# Shaping a nanobody against ribosomal protein uS15

An arginine projects from a helix in the middle of the binding site on uS15, a protein of the bacterial small ribosomal subunit. Its side chain offers a nanobody both a hydrocarbon stem to lie against and a charged tip for hydrogen bonds.

Target sequence: MAITPDQKKQLIESYRRDDTDTGSPEVQVAILTTRIEYLTRHFQTHSKDHGSRRGLLQLVGQRRRLLKYLRNTDAGRYQTLIGRLGLRR

Starting nanobody: EVQLVESGGGLVQPGGSLTLSCAASGFTYSFGTYAWYRQAPGKKRELVAYITSLGTTNYMDSVKGRFTISRDNAKNSVYLQMNSLRAEDTAVYYCAKLIIDDSDDEVEIYDYWGQGTLVTVSS

The two are predicted to dock like this:
């Protein structure tokens, strides 16, 4: 929600696999991670925003599915990504 | 024991600068978002700035261009550089860290807060 176009561009540049990548699991997970963290902070200050809580859970589920897909199709890329994101699996 | 300890608060003249620091200890990972909140007397606590685990920042409108949040993951620390301070910036500033644990089928959110550090902007 609060990710600016410039912030999204920076995430794409940092996580893209090559110059043509705009939608790989790595890019999508990086964007989702930032949106998840934003929504969680927003939820702390707007605790009665039920729409934000539901949106948070949907984003976490989407990220989990992408990570599972990547792990199953390319374990090396998966390990690199979780290391960069600081996720423990 | 998980702890967040703020420092760097004090008395400063309008137009001055302060750097707030927050040292995080007891966390297994550097992950999670850091935020600075502030609460002035008689007012609601408000989010001043946050920085994600991937380094994306966000600021409340009244501090944009004057405040800069940064993090040093190797030191488990977060900083708030406050420039061009104004009287309305007077408040107790709190460091907060939020961790989202989705490593199993349940999503768990852990929220940690420091004790606060007082910033007074007065001539």
């Amino acid at each position: 929600m609060a990710i600016t176009p410039d912030q999204k561009k920076q995430l794409i540049e940092s996580y893209r696999r090559d110059d043509t990548d705009t939608g790989s699991p790595e890019v999508q997970v990086a964007i989702l991670t930032t949106r998840i963290e934003y929504l969680t902070r927003h939820f702390q200050t707007h605790s009665k925003d039920h729409g934000s809580r539901r949106g948070l859970l949907q984003l976490v589920g989407q990220r989990r599915r992408l990570l599972k897909y990547l792990r199953n199709t390319d374990a090396g890329r998966y390990q690199t990504l979780i290391g960069r994101l600081g996720l423990r699996r | 024991e998980v702890q967040l300890v703020e420092s760097g608060g004090g008395l400063v003249q309008p137009g001055g600068s302060l750097t707030l620091s927050c040292a995080a200890s007891g966390f297994t990972y550097s992950f999670g978002t850091y935020a600075w909140y502030r609460q002035a007397p008689g007012k609601k606590r408000e989010l001043v700035a946050y920085i994600t685990s991937l380094g994306t920042t966000n600021y409340m409108d009244s501090v944009k261009g004057r405040f800069t949040i940064s993090r040093d993951n190797a030191k488990n620390s977060v900083y708030l550089q406050m420039n061009s301070l104004r009287a309305e910036d007077t408040a107790v500033y709190y460091c907060a860290k939020l961790i989202i644990d989705d490593s199993d089928d349940e999503v768990e959110i852990y929220d940690y807060w420091g004790q606060g550090t007082l910033v007074t902007v007065s001539s």

None of these binders has been made or assayed; the structures and binding effects are all predictions. Numbering runs sequentially along each chain and follows no antibody scheme.

The arginine is target Arg41, initially met by the nanobody's Thr33, Ala35 and Tyr50. All three binding loops, CDR1 to CDR3, reach the target. Each candidate mutates the running best, at first the starting nanobody, and is compared with it.

## Asp102→Trp/Ser103→Glu

In CDR3, Asp102 forms salt bridges with target Arg63 and Arg89 and rests against Val60, while Ser103 grazes the target's tail. The pair of mutations is predicted to impair binding. The candidate cannot be placed reliably, but losing an acid beside two arginines is a plausible cost.

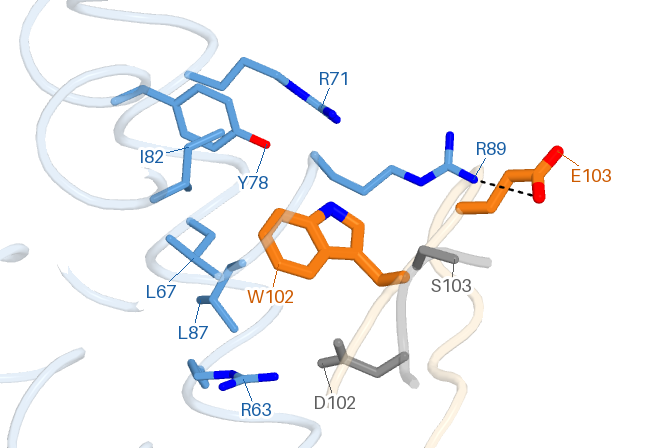
Asp102→Trp/Ser103→Glu near target Arg63 and Arg89, with old side chains gray, new ones orange and target residues blue. In every panel, a dashed line is a polar contact in that particular model; the text goes by what most predictions agree on, which may be fewer bonds.

## Tyr34→Phe/Thr57→Ile

The nanobody's Tyr34 hardly reaches target Arg41, and its Thr57 makes a backbone hydrogen bond to target Gln7. Predicted binding is essentially unchanged, so the starting design stays. Phe34 has no lasting contact, and Ile57 keeps the bond, which needs no particular side chain.

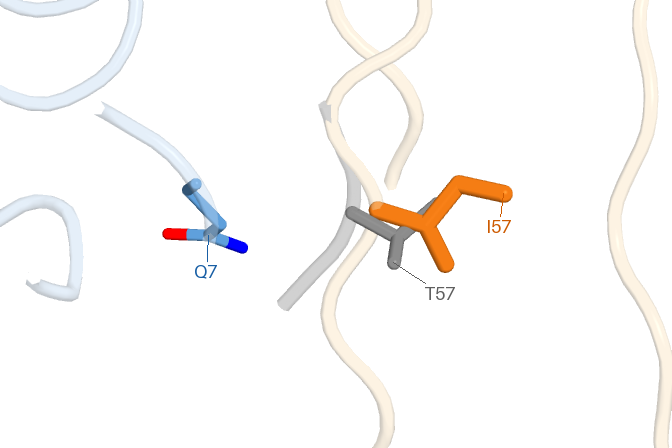
Thr57→Ile beside target Gln7.

## Thr56→Phe

Thr56 in CDR2 lies against target Gln7 and Thr34. Phenylalanine here is expected to help greatly, and this candidate becomes the running best. The ring keeps both partners and adds target Gln10 and Leu11. It probably covers nonpolar helical surface that threonine is too short to reach, outweighing the loss of neighboring Thr57's hydrogen bond.

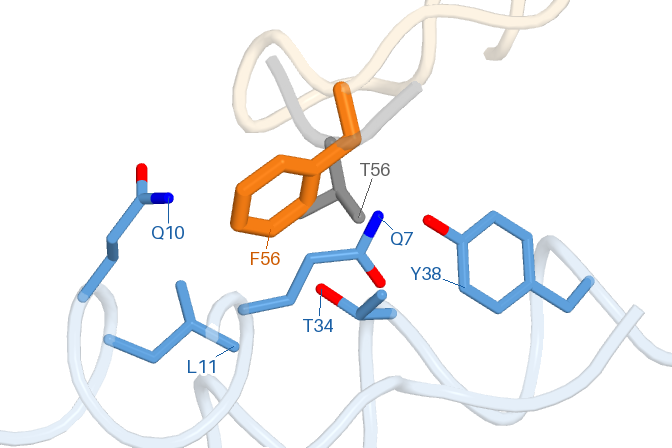
Thr56→Phe among target Gln7, Gln10, Leu11 and Thr34.

## Phe56→Gln

Glutamine replaces the ring that spans target Gln7, Gln10, Leu11 and Thr34. This is predicted to impair binding severely. Gln56 reaches only Gln7 and Thr34, as threonine does, suggesting that a flexible polar chain is a poor substitute for a broad hydrophobic face.

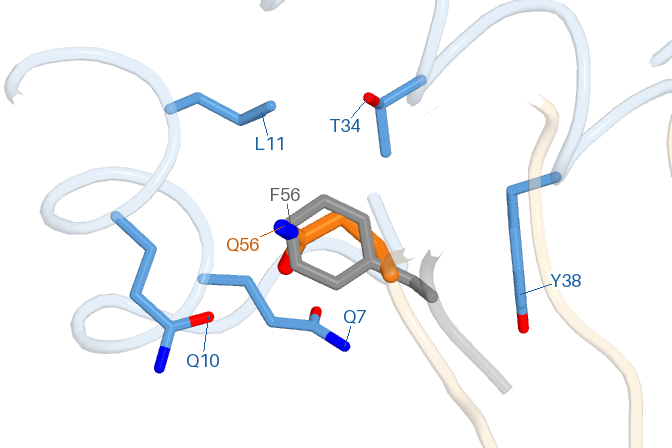
Phe56→Gln with target Gln7, Gln10, Leu11 and Thr34.

## Thr52→Ser/Leu54→Asp

In CDR2, Thr52 touches target Tyr38, and Leu54 nestles among target Leu11, Tyr15, Ala30 and Leu85. Together these mutations are expected to hurt badly. No dependable pose emerges. Burying a charge in that hydrophobic pocket is a likely penalty, although its effect cannot be separated from the serine's.

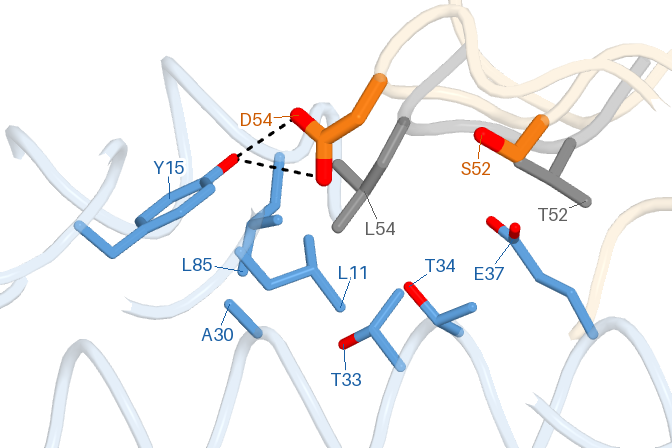
Thr52→Ser/Leu54→Asp near target Leu11, Tyr15, Glu37 and Leu85.

## Leu98→Ser

Leu98 in CDR3 lies across target Thr40, Arg41 and Gln44. Shortening it to serine is predicted to impair binding sharply. The new contacts are uncertain, but leucine presumably covers the carbon-rich parts of these polar residues in a way serine cannot.

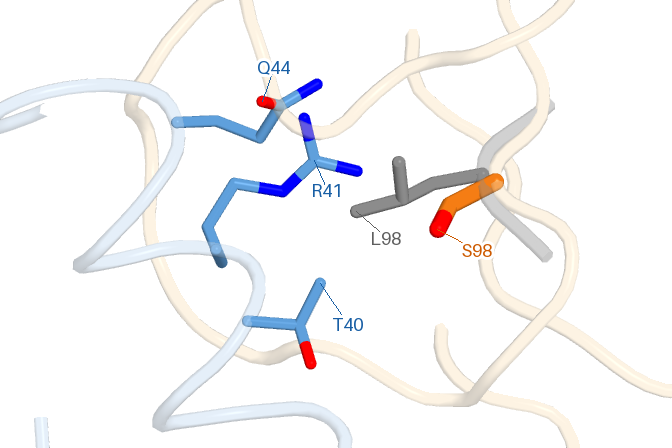
Leu98→Ser, laid onto the earlier design's pose, beside target Thr40, Arg41 and Gln44.

## Thr33→Lys/Val107→Trp

In the running best, Thr33 of CDR1 only brushes target Glu37 and Arg41, while Val107 of CDR3 meets target Leu57 and Val60. Enlarging both is expected to hurt greatly.

Lys33 hydrogen-bonds to the target backbone at Glu37 and Thr40, and Trp107 adds target Arg53 and Leu56. Elsewhere, hydrogen bonds to target Arg41 and Arg64 disappear, and Leu54 loses target Tyr15. The added bulk may gain local contacts by disturbing the wider fit.

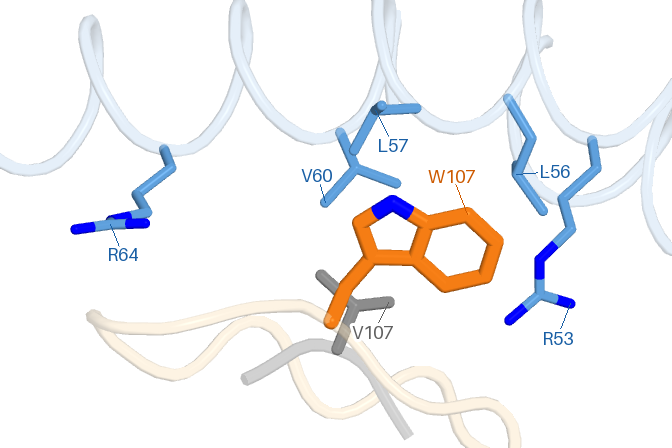
Val107→Trp against target Arg53, Leu56, Leu57 and Val60.

## Phe56→Ser

This candidate puts serine where Phe56 covers target Gln7, Gln10, Leu11 and Thr34. The mutation is predicted to impair binding by a wide margin. Of those partners only Gln7 remains, consistent with a need for a large nonpolar side chain.

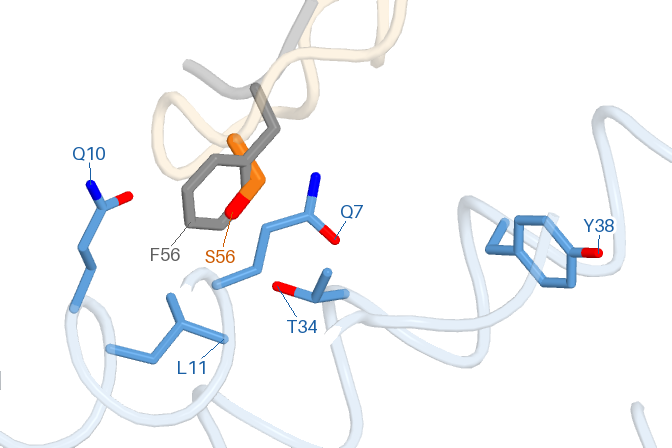
Phe56→Ser near target Gln7, Gln10, Leu11 and Thr34.

## Tyr29→Gln/Phe56→Leu

Tyr29 in CDR1 rests on target Leu87 and Arg88, while Phe56 occupies the patch around target Leu11. Changing both is expected to hurt. Gln29 merely skims the target's tail, and Leu56 keeps target Gln7, Leu11 and Thr34 but loses Gln10. The setback is smaller than with glutamine or serine at position 56, so leucine may partly replace the ring.

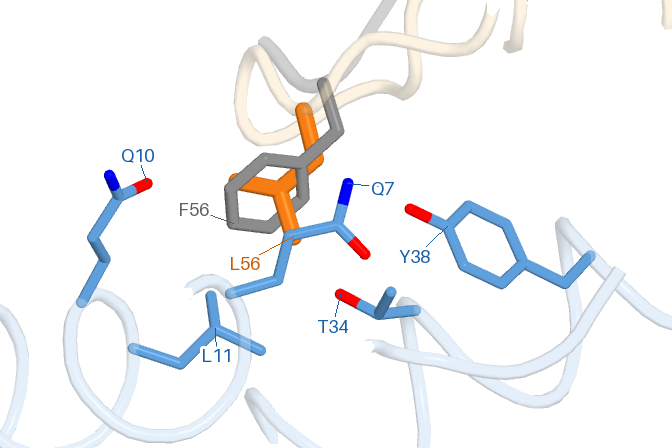
Phe56→Leu among target Gln7, Gln10, Leu11 and Thr34.

## Tyr50→Gln

Tyr50 in CDR2 leans on target Tyr38 and Arg41. Glutamine in its place is predicted to impair binding heavily. Gln50 hydrogen-bonds to Arg41 but leaves Tyr38, and the nanobody's Phe31 and Leu54 also lose contacts. The ring may help seat the surrounding loops in this design.

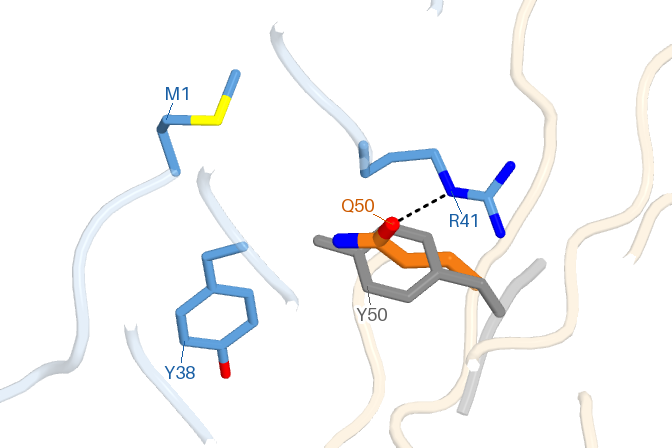
Tyr50→Gln beside target Met1, Tyr38 and Arg41.

## Phe31→Ile/Thr52→Ser

Phe31 in CDR1 touches target Gly86 and Leu87, with a backbone-to-backbone hydrogen bond to Gly86, and Thr52 meets target Tyr38. This combination is expected to hurt. Ile31 retains only packing against Gly86, Ser52 leaves Tyr38, and Leu54 loses much of its pocket. CDR2 may have loosened, though either mutation could be responsible.

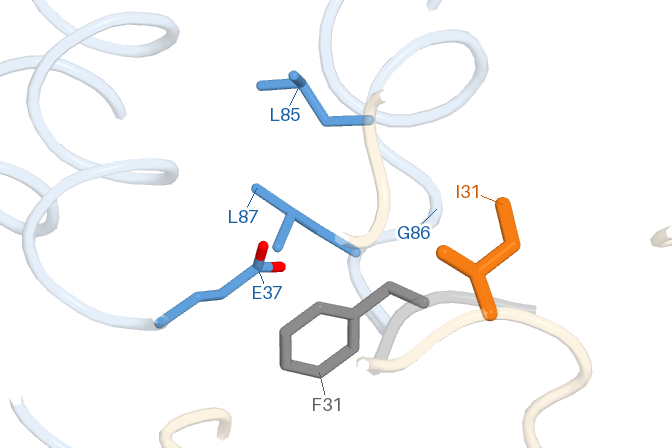
Phe31→Ile near target Leu85, Gly86 and Leu87.

## Leu54→Ser

Here the only residue changed is Leu54, which sits among target Leu11, Tyr15, Ala30 and Leu85. Serine is predicted to impair binding strongly. It keeps Tyr15 and gains a hydrogen bond to target Thr34, which apparently cannot repay leaving a hydrophobic pocket largely empty.

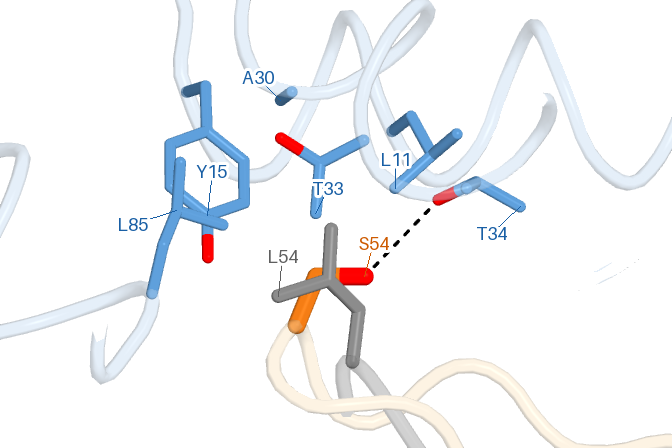
Leu54→Ser with target Leu11, Tyr15, Ala30, Thr34 and Leu85.

## Phe31→Ile/Ser103→Thr

Phe31 lies on target Gly86 and Leu87, whereas Ser103 has no stable partner in the running best. The pair is predicted to improve binding, and both mutations are carried forward.

Ile31 now keeps the backbone bond to Gly86 and the contact with Leu87, and Thr103 grazes target Arg88. These contacts do not explain the gain. Since the same isoleucine also appears in a candidate that fares worse, its accompanying mutation seems to matter.

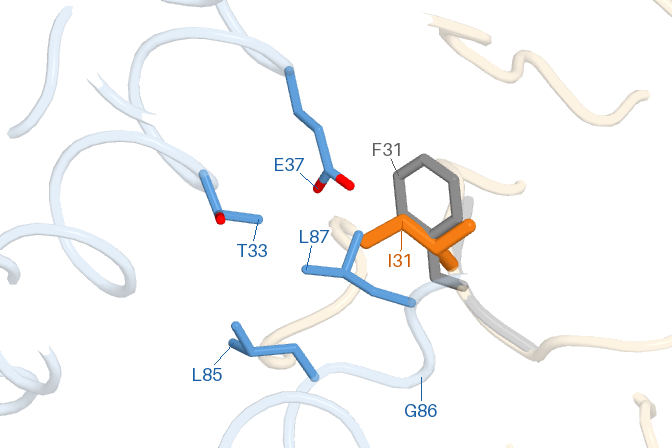
Phe31→Ile beside target Glu37, Gly86 and Leu87.

## Thr52→Val/Ile100→Trp

Thr52 touches target Tyr38, and Ile100 in CDR3 contacts target Ile36, Thr40 and Leu56. These mutations are expected to help, and the candidate becomes the running best.

Val52 meets target Glu37 and Tyr38, while Trp100 lies on target Ile36 and Glu37. The nanobody's Asp102 trades its salt bridge with target Arg63 for one with Arg64, which also engages the nanobody's Thr103 and Asp104. Better helix coverage or the rearranged charge pairs could account for the gain, but neither mutation can be credited alone.

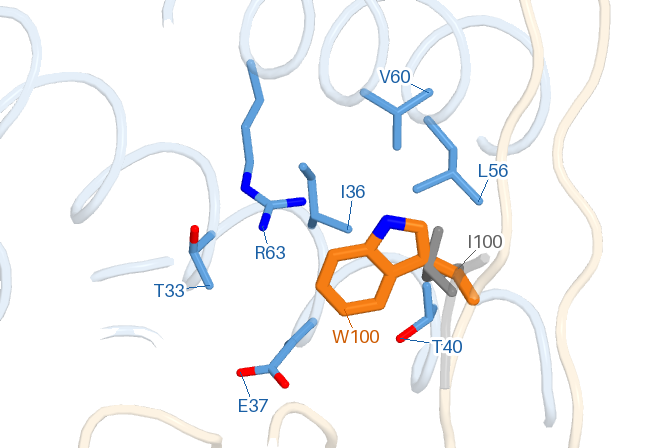
Ile100→Trp near target Ile36, Glu37, Thr40 and Leu56.

## Leu54→Phe/Phe56→Leu

Leu54 and Phe56, which share target Leu11 as a partner, exchange side chains. The swap is predicted to impair binding drastically, and no reliable pose results. Because the composition is unchanged, the shape at each position probably matters as well as its hydrophobicity.

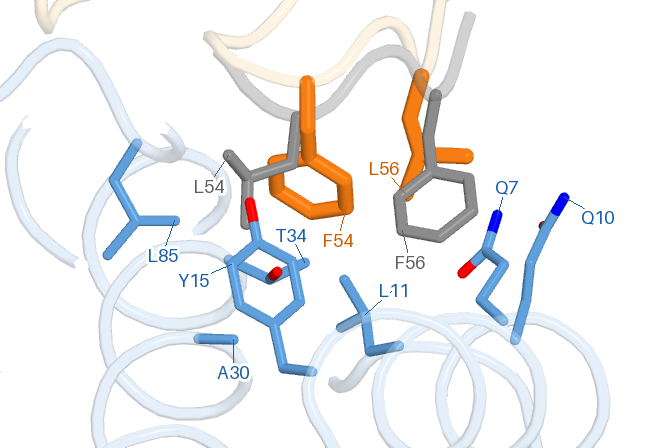
Leu54→Phe/Phe56→Leu among target Gln7, Leu11, Tyr15 and Leu85.

## Phe56→Gln, alongside Val52 and Trp100

Glutamine is tried in the current running best, where Phe56 still covers target Gln7, Gln10, Leu11 and Thr34. Once again it is expected to hurt greatly. This time the nanobody's placement is uncertain, and the gains elsewhere do not appear to make the ring dispensable.

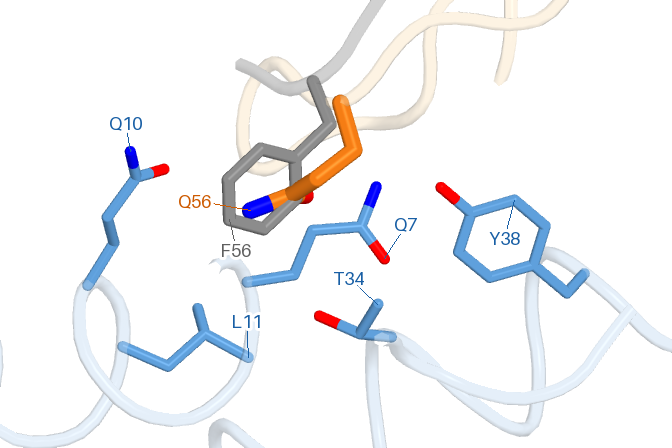
Phe56→Gln beside target Gln7, Gln10, Leu11 and Thr34.

## Tyr50→Ser/Asp111→Phe

Tyr50 lies against target Tyr38 and Arg41, and Asp111 in CDR3 hydrogen-bonds to target Gln44. Predicted binding stays about level, and the running best is retained.

Ser50 hydrogen-bonds to Arg41, and Phe111 rests against Gln44. The contacts do not settle why this fares so differently from Tyr50→Gln. Phe111 may compensate, serine may fit better than glutamine, or the intervening mutations may reduce reliance on the tyrosine.

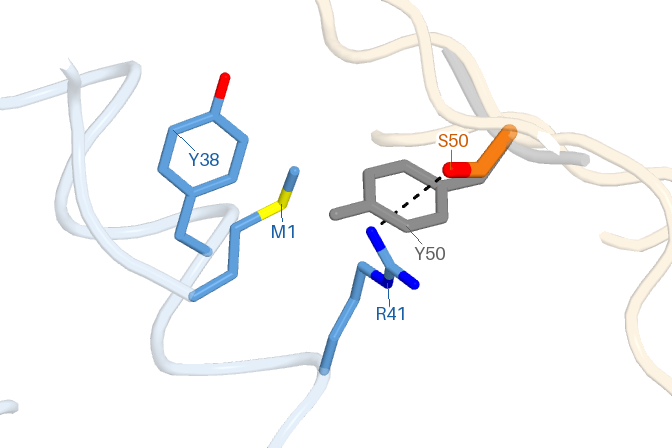
Tyr50→Ser with target Met1, Tyr38 and Arg41.

## Leu54→Trp/Asp105→Trp

Leu54 fills the pocket around target Ala30, while Asp105 in CDR3 scarcely reaches target Leu57. The two tryptophans are expected to hurt severely. With no trustworthy pose, overfilling the pocket is only a reasonable guess, and Trp105 may contribute too.

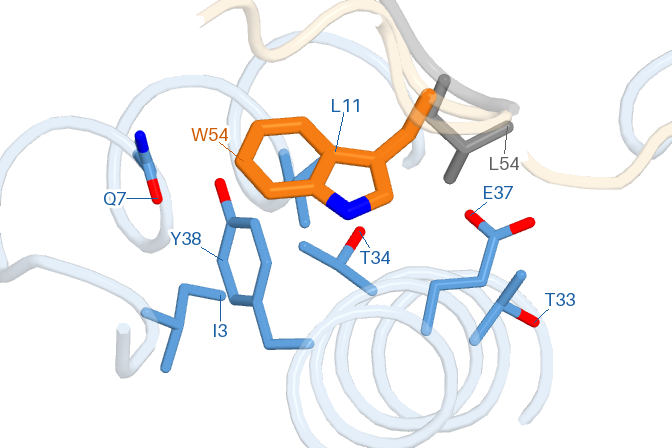
Leu54→Trp, laid onto the earlier design's pose, near target Gln7, Leu11, Thr34 and Tyr38.

## The resulting design

The best design overall carries Phe31→Ile/Thr52→Val/Thr56→Phe/Ile100→Trp/Ser103→Thr. It is predicted to bind far better than the start, with a confidently modelled interface.

Final sequence: EVQLVESGGGLVQPGGSLTLSCAASGFTYSIGTYAWYRQAPGKKRELVAYIVSLGFTNYMDSVKGRFTISRDNAKNSVYLQMNSLRAEDTAVYYCAKLIWDDTDDEVEIYDYWGQGTLVTVSS

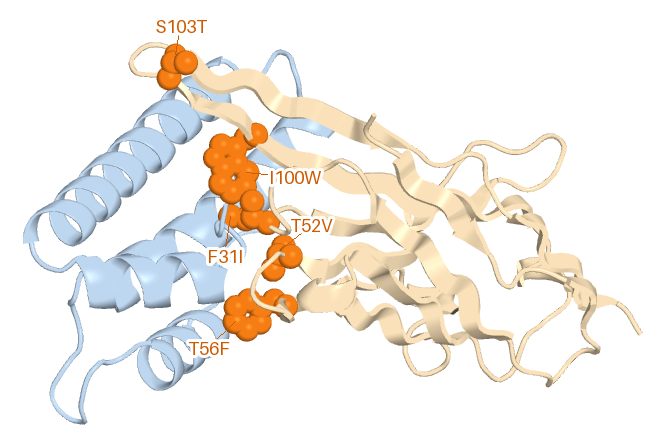
The whole final complex, with the target pale blue, the nanobody pale orange and side chains that differ from the start as orange spheres.

## What uS15 wants from a binder

The predictions favor well-fitted hydrophobic side chains at three nanobody positions. Phe56 covers the patch formed by target Gln7, Gln10, Leu11 and Thr34. Leu54 fills the pocket of target Leu11, Tyr15, Ala30 and Leu85, and Leu98 lies across target Thr40, Arg41 and Gln44. Tyrosine at nanobody position 50 is a sound choice beside target Arg41, although serine is tolerated in one combination.

Paired mutations give less direct support to Val52 and Trp100 around target Glu37, and to an acidic CDR3 tip facing the target's arginines. At nanobody position 31, either phenylalanine or isoleucine can maintain the backbone bond to target Gly86.

The predictions disfavor small or polar replacements at positions 54, 56 and 98, even where a new hydrogen bond forms. Combinations that put a charge or an aromatic ring at 54, replace Asp102 with tryptophan, or enlarge both 33 and 107 also fare poorly. Extra bulk appears useful only where the rest of the interface can accommodate it.